# Fitting a minibinder to a DUF4440 protein

A phenylalanine, flanked in sequence by a lysine and a valine, sits on a helix of the DUF4440 domain-containing protein from Paramuricea clavata. That protein was the target for an 80-residue minibinder. All structures and binding outcomes described here were computed predictions, and none was measured experimentally.

Target sequence: MADVKAELQSRVAKLGECFVDKKPEEIINFYTDDCRVLPPGAPAVQGKEALKAFFGAMMKFVEKVDKVENNVLEIISMDGDLATSMNTDTTYDADGKIVVTNKSLTVWKKVDGLWQIHWTAWNGDKAAPTPA

Starting binder: GSLAKEFGFTDEELKEAVEELIEFFPAYADVLEKFSEMAIDFDNFDEDDLEELAENYDEGSLIGFLLRQFLYYQKRFYLN

Co-folded model of the target and the binder:
Amino acid sequence: MADVKAELQSRVAKLGECFVDKKPEEIINFYTDDCRVLPPGAPAVQGKEALKAFFGAMMKFVEKVDKVENNVLEIISMDGDLATSMNTDTTYDADGKIVVTNKSLTVWKKVDGLWQIHWTAWNGDKAAPTPA
Amino acid sequence: GSLAKEFGFTDEELKEAVEELIEFFPAYADVLEKFSEMAIDFDNFDEDDLEELAENYDEGSLIGFLLRQFLYYQKRFYLN
Repeated sequence: MADVKAELQSRVAKLGECFVDKKPEEIINFYTDDCRVLPPGAPAVQGKEALKAFFGAMMKFVEKVDKVENNVLEIISMDGDLATSMNTDTTYDADGKIVVTNKSLTVWKKVDGLWQIHWTAWNGDKAAPTPA
Repeated sequence: GSLAKEFGFTDEELKEAVEELIEFFPAYADVLEKFSEMAIDFDNFDEDDLEELAENYDEGSLIGFLLRQFLYYQKRFYLN
């Protein structure tokens, strides 16, 4: 439990750095080939290629952020090469102000000795927007 | 004026980037189109109009984040 939590924490910390650096090609390497990502307000995004396009489209509008802080709060379950965790993430702008805070439920799959995100769903800590 | 250059876009590139976002967020197509219209012709929109639109969207959402980015650039544009 504790060793796995530390390993998952190391993984999300590196992922956060890739978001700061706006590197979709590196970000998708944290996900399984057949991943499914469930963003707020959008249909599910399936697979690495769709995920790269998704993050690439969003990142065109994001000004340079200073820090993305990801935390694995709790490992909910583990069974062999599968783990489920509750995570949070916080994004800071260049002035050190919090821009967004999210919580997520993430299913991890160990592939070739490395924990990768298999399924994840996240939403913000504040109310979701109403579609126009 | 246009705020598209603050993101490194021409006005046409901004519209294309917004259309790409709409593909991923079809439920927000109307607000995303309004977002692009405000950005390329921001002289017809003032800060209060942008703030009113942004208040319908949490800063933790994609749309709220985008609207607040344009508020940031609009203020810097007028302050300079």

The starting binder could not be placed on the target with confidence. Each trial made one or more replacements in the best binder so far, called the parent.

## Trial 1

F24Y added a hydroxyl to a ring on binder helix 1 that had no assignable contacts. Owing to this replacement, the predicted complex weakened, and F24 stayed. Neither design had a reliable pose, so the contacts offered no explanation.

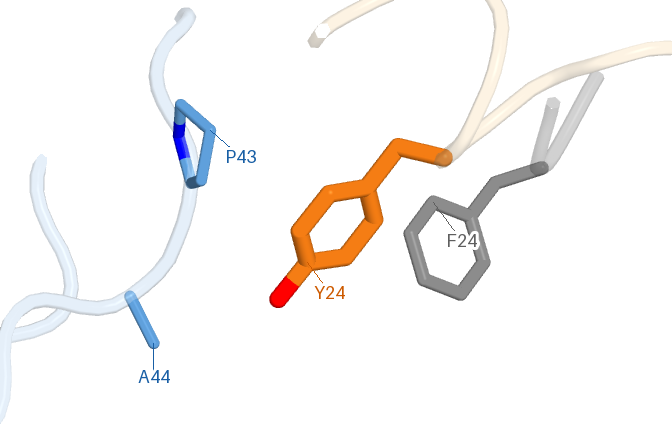
F24Y is shown near target P43 and A44, with the old side chain gray, the new one orange and target residues blue. Throughout, dashed lines are the polar contacts of just the one model drawn; the text follows the consensus of the predictions, so the two can differ.

## Trial 2

F7L/A27D changed two loop residues, neither with a known partner, removing a ring and adding a negative charge. Against the parent, the variant lost on predicted affinity and was dropped. Its placement was also uncertain, leaving the cause open.

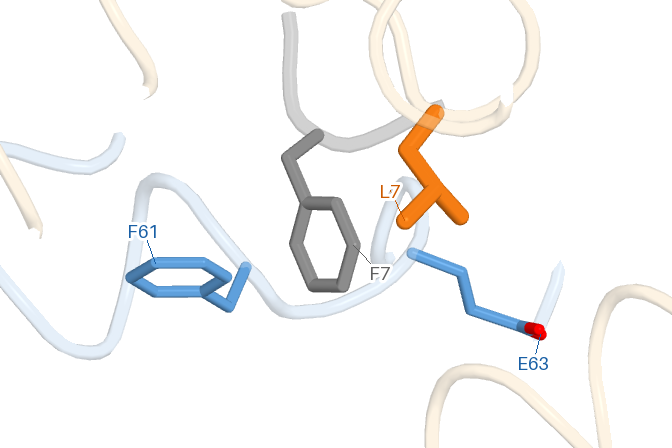
F7L is shown with target F61 and E63.

## Trial 3

L62F/Q69R put a ring and a positive charge on helix 4, where the old residues had no defined contacts. The variant behaved as an improved binder in the prediction and became the parent.

A pose now emerged. Binder F62 lay against target M58, while binder R69 hydrogen-bonded to the backbone of target F61 and met target E63 through both packing and a salt bridge. A greasy contact beside a directional polar one plausibly fixed the helix in place, though their contributions were not separated.

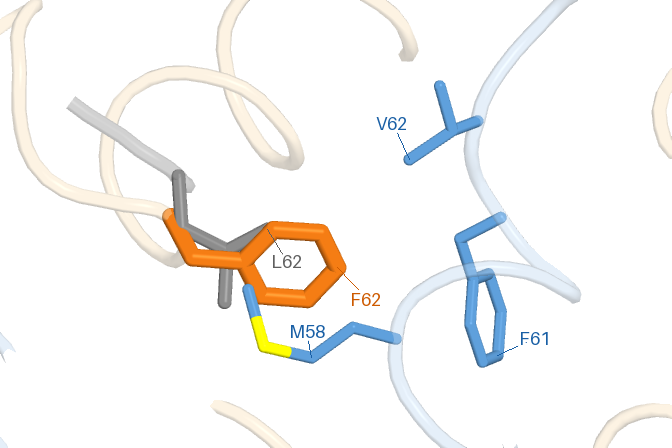
L62F is shown with target M58, F61 and V62.

## Trial 4

L21Y/F62L enlarged a helix 1 leucine that rested on target A57, M58 and F61, and took the helix 4 ring off target M58. With these replacements, the modelled complex weakened greatly, and the parent stood. No dependable pose remained. Tyrosine may have crowded the patch, leucine may have covered the methionine poorly, or both.

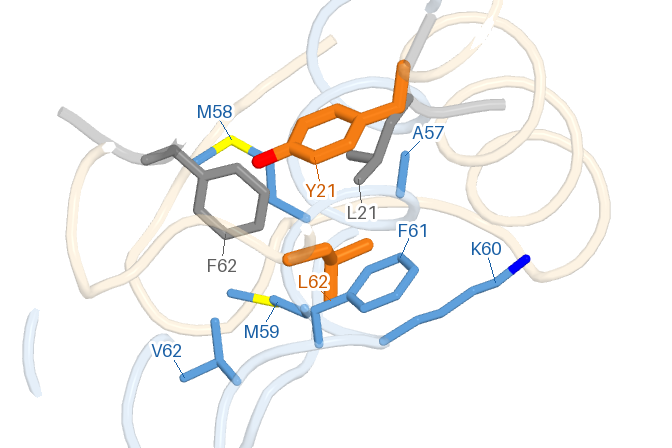
L21Y/F62L is shown along target residues A57 to V62.

## Trial 5

G60D gave an acidic side chain to a loop glycine that grazed target P40 and G124. The variant lost to the parent on predicted affinity, so glycine stayed. The pose became uncertain, suggesting that the loop, as arranged in this parent, did not readily accommodate aspartate.

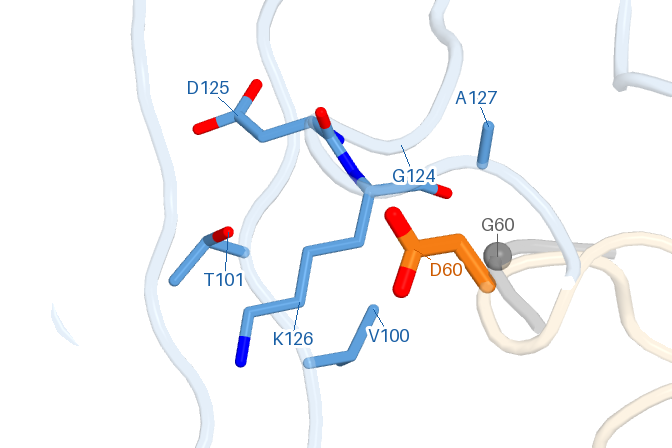
G60D is shown with target V100, T101 and G124 to A127.

## Trial 6

A17F/F24V altered two helix 1 residues: A17 lay against target F61, and F24 covered target A53, F54 and A57. The variant was predicted to be a badly compromised binder and was discarded. It had no trustworthy placement. A ring may have been too large for the alanine's space, and valine too short to cover what phenylalanine had.

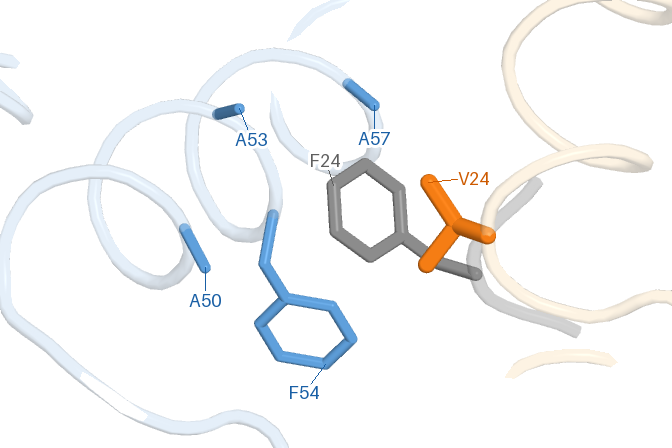
F24V is shown with target A50, A53, F54 and A57.

## Trial 7

E20R/R69E reversed two charges. On helix 1, E20 had touched target A57 and paired with target K60; on helix 4, R69 had held target E63 and the F61 backbone. Owing to the reversals, the predicted complex weakened sharply, and neither was kept. The binder no longer settled into a pose, probably because each new residue would face a like charge.

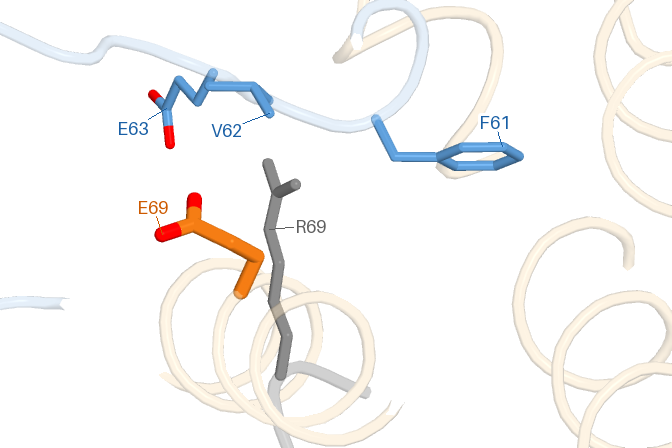
R69E is shown with target F61, V62 and E63.

## Trial 8

Y28D/D58V replaced two loop residues, Y28 against target G41 and D58 against target A127. Against the parent, the variant won on predicted affinity, and both replacements were carried forward.

Binder V58 now rested on target A128 and P129, D28 only brushed target G41, and binder E20 lost its packing against target A57. Valine probably suited the nonpolar alanine and proline better than a carboxylate had, although Y28D may also have contributed.

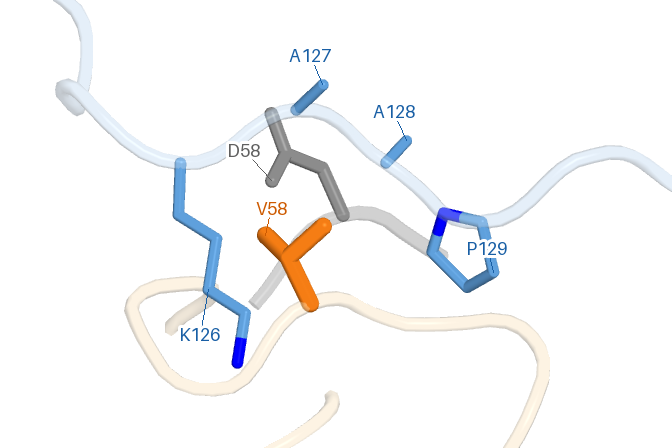
D58V is shown with target K126, A127, A128 and P129.

## Trial 9

G60D was tried in the new parent, where the loop glycine lightly touched target V100. The variant behaved as a severely compromised binder in the prediction and was set aside. Its pose was unresolved; aspartate apparently did not suit this version of the binder either, for reasons the contacts did not reveal.

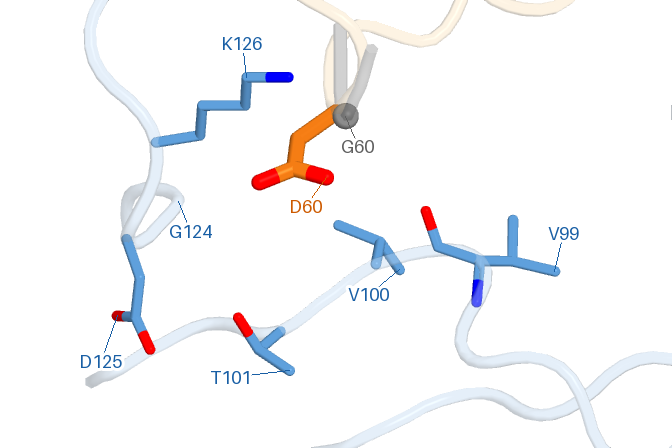
G60D is shown with target V99 to T101 and G124 to K126.

## Trial 10

F42P/E55K/F65L changed a loop residue with no stable target contact, a helix 3 glutamate that skimmed target P129, and a helix 4 ring that grazed target F61 and V62. Owing to the three replacements, the predicted complex strengthened, and the variant became the parent.

Binder L65 packed against target V99, and F35 on binder helix 2 reached target F61. P42 stayed out of the interface, and K55 still only skimmed target P129. The smaller leucine may have let the helices seat better, but no replacement was tested alone.

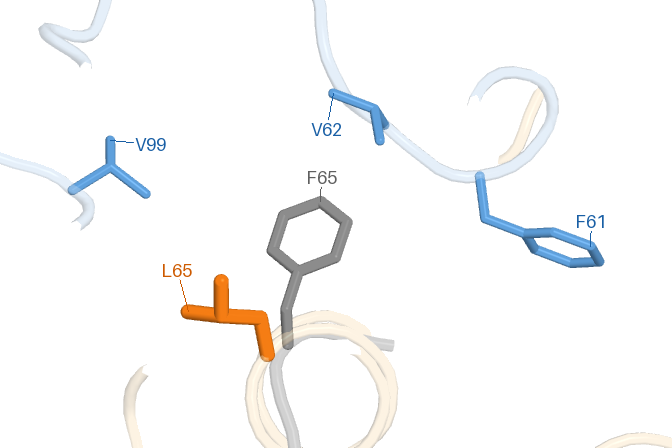
F65L is shown with target F61, V62 and V99.

## Trial 11

F62M/L66M put two methionines on helix 4, where F62 touched target M58 and F61, and L66 touched target F61. The variant lost to the parent on computed affinity and was not kept.

Binder M62 reached target F54, M58 and W122 but left target F61, which M66 still contacted. Reaching new partners was evidently not enough. Flexible methionines may have cost more to order than the residues they replaced.

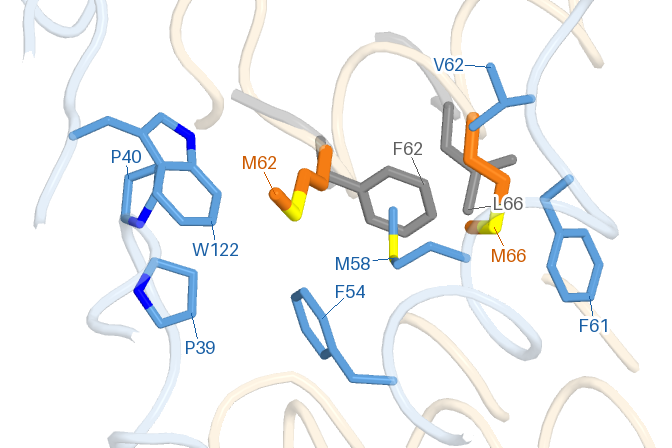
F62M/L66M is shown with target residues including F54, M58, F61 and W122.

## Trial 12

F7Y/A17I/E59A involved loop residue F7, which brushed target K60 and F61, helix 1 residue A17, set against target F61, and loop residue E59, just touching target K126. The variant was modelled as a greatly compromised binder and was dropped.

No reliable pose survived. As in trial 6, a larger residue at position 17 may have crowded target F61, but both trials included other replacements.

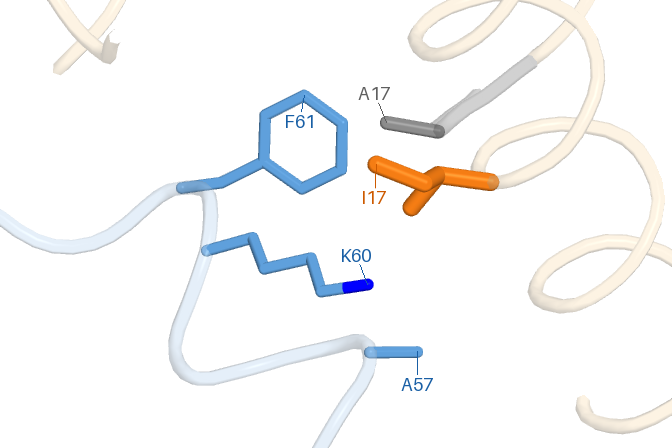
A17I is shown with target A57, K60 and F61.

## Trial 13

G60D was made again, with the loop glycine still in glancing contact with target V100. Owing to this replacement, the predicted complex strengthened, and D60 joined the parent.

The aspartate packed against target V100 and K126 and hydrogen-bonded to the backbone of target T101. Binder F62 gained target V62, while binder L65 left target V99. Only F42P/E55K/F65L distinguished this background from that of trial 9, so those replacements presumably positioned the loop where aspartate could find a partner.

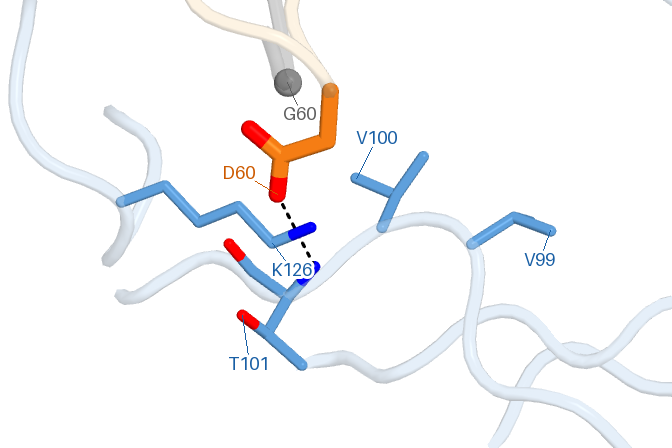
G60D is shown with target V99, V100, T101 and K126.

## Trial 14

E33K/D49A/A54I changed one residue on helix 2 and two on helix 3, none in persistent contact with the target. Against the parent, the variant won on predicted affinity, and all three were retained.

The new side chains also stayed out of the interface, so contacts did not explain the gain. Less negative charge on an acidic binder, or better internal packing, might have helped.

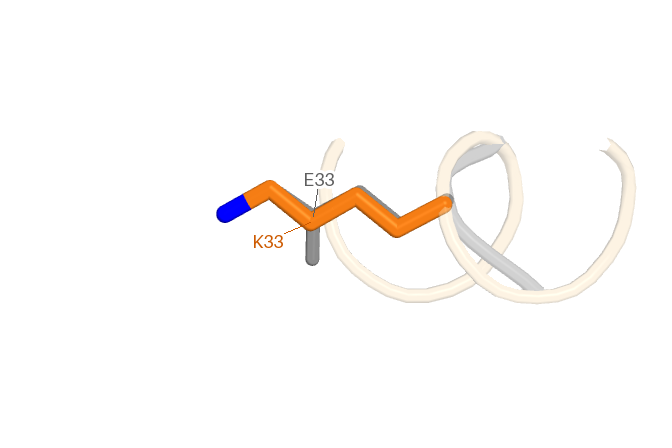
E33K is shown with no target residue near enough to draw.

## Trial 15

E20K/L66H replaced the helix 1 glutamate paired with target K60 and the helix 4 leucine resting on target F61. The variant behaved as a heavily compromised binder in the prediction, and the parent stood.

The pose shifted: binder K20 merely grazed target A57, and H66 lay on target M58. Binder F7 picked up target E63 and K64, and binder A17 gained target A57, but binder F9, F24 and F25 lost target F61, A57 and M58, respectively. Charge repulsion and a polar ring in a greasy patch could each have displaced the binder.

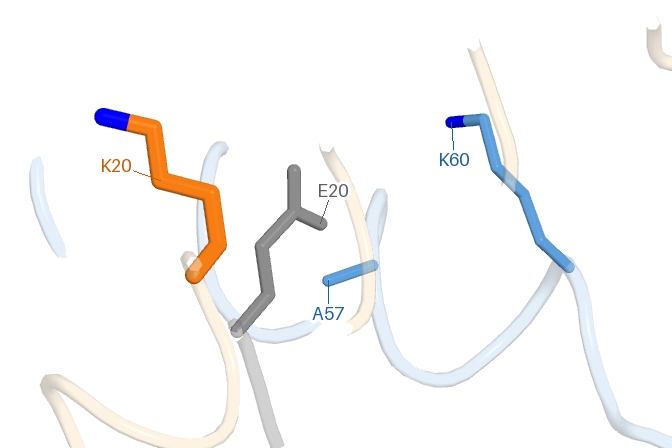
E20K is shown with target A57 and K60.

## Trial 16

V18F/F24I/F25I redistributed bulk along helix 1 and the following loop. V18 had touched target F61, F24 target A53, F54 and A57, and F25 target A42, F54 and M58. With these replacements, the modelled complex weakened greatly, and none was kept.

The binder could no longer be placed reliably. All three positions remained hydrophobic, which suggested that shape mattered: branched isoleucines may not substitute for broad rings, and position 18 may lack room for one.

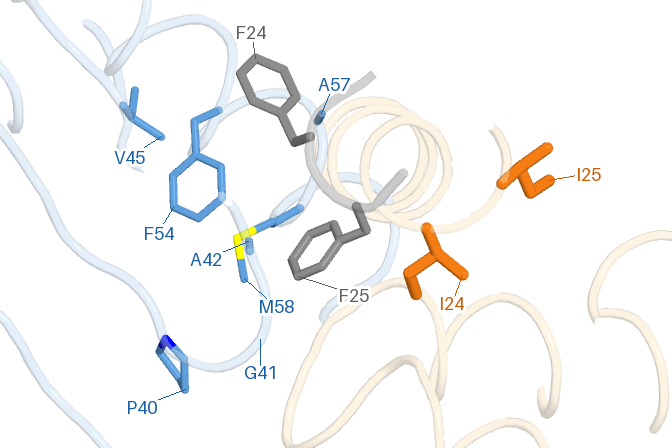
F24I/F25I is shown with target residues including A42, F54, A57 and M58.

## Trial 17

V58I/R69N enlarged the loop valine lying on target K126 and A128, and shortened the helix 4 residue that held target E63 and the F61 backbone. The variant lost to the parent by a wide margin on predicted affinity and was discarded.

I58 only brushed target K126, and N69 scarcely reached target E63. Binder Y73 gained packing against that glutamate, while binder F62 lost target V62. Losing arginine's reach and charge was a likely cause, consistent with trial 7, though isoleucine also seemed to fit less well.

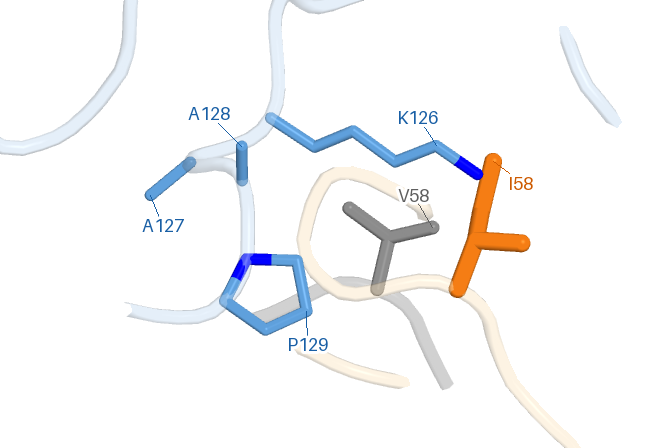
V58I is shown with target K126 to P129.

## Trial 18

Y57P replaced a loop tyrosine in marginal contact with target P129. The variant was predicted to be a far poorer binder, so tyrosine stayed.

Proline made no lasting target contact, and its neighbours suffered: binder V58 left target K126 and A128, and binder E59 lost its salt bridge to target K126. New contacts from binder F25 to target G41 and binder Y72 to target A132 did not compensate. Proline's restricted backbone, or the missing ring, probably reshaped the loop.

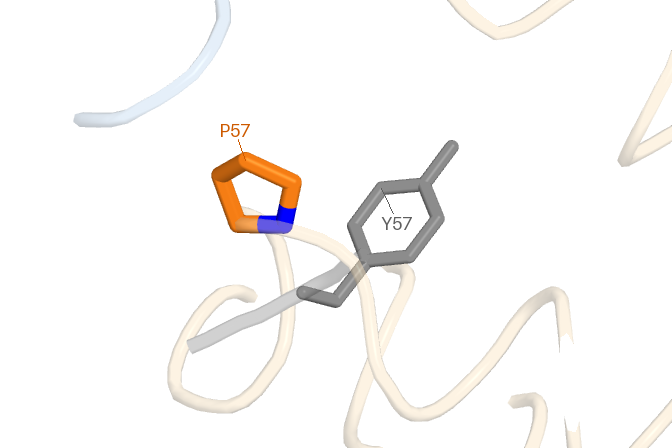
Y57P is shown with no target residue within drawing distance.

## Trial 19

L21D/P26N/K55L changed the helix 1 leucine on target A57, M58 and F61, a loop proline on target P43, and a helix 3 lysine that skimmed target P129. Owing to these replacements, the predicted complex weakened severely, and the parent was retained. No convincing pose remained. Burying a carboxylate in the hydrophobic patch seemed the likeliest penalty, though it was not isolated.

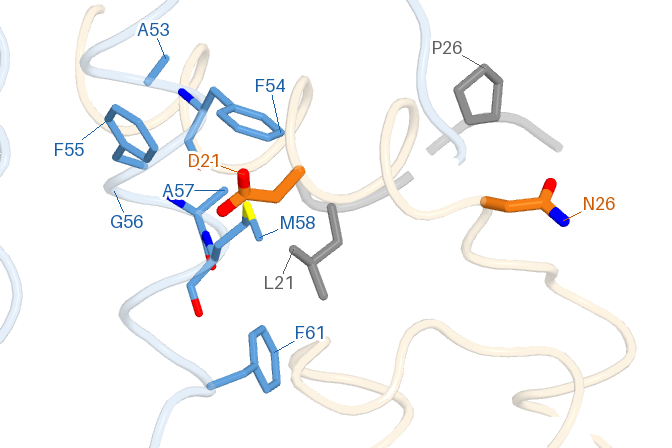
L21D/P26N is shown with target residues including F54, A57, M58 and F61.

## The resulting design

The best design came from trial 14 and carried Y28D/E33K/F42P/D49A/A54I/E55K/D58V/G60D/L62F/F65L/Q69R. It was predicted to bind far better than the start, with a confidently modelled interface.

Final binder: GSLAKEFGFTDEELKEAVEELIEFFPADADVLKKFSEMAIDPDNFDEDALEELIKNYVEDSFIGLLLRRFLYYQKRFYLN

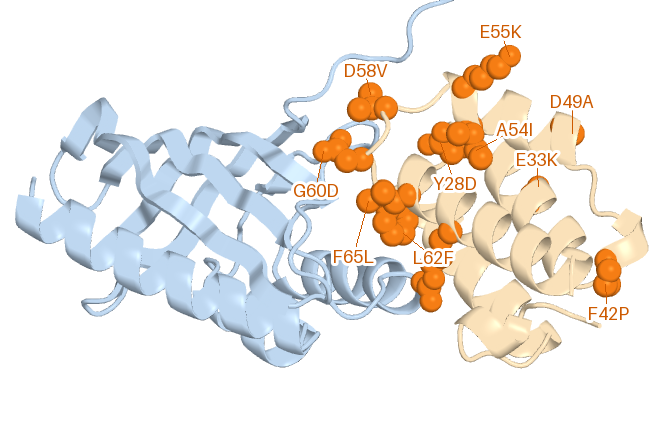
The whole final complex is shown with the target pale blue, the binder pale orange and side chains that differ from the start as orange spheres.

## What this target wants from a binder

The predictions favored a hydrophobic enclosure for target F61, built from binder F9, L14, A17, V18, L21, F35, F62 and L66. Beside it, they favored rings at binder positions 24, 25 and 62 over the patch around target F54 and M58, with binder P26 against target P43.

At the rim, the favored design matched charges: binder E20 with target K60, binder E59 with target K126, and the long binder R69 with target E63, to which binder Y73 also hydrogen-bonded. R69 held the target F61 backbone as well. In the binder loop, a compact V58 lay on target K126 and A128, and D60 bonded to the target T101 backbone, although that aspartate helped only after other replacements were in place.

The predictions disfavored variants with extra bulk at binder positions 17 or 18, polar residues at 21 or 66, lost rings at 24, 25 or 62, or broken salt bridges at 20 or 69. Those lessons came from combined replacements and remain inferences. The clearest single thing to avoid was proline at position 57, which cost its neighbours their predicted hold on the target.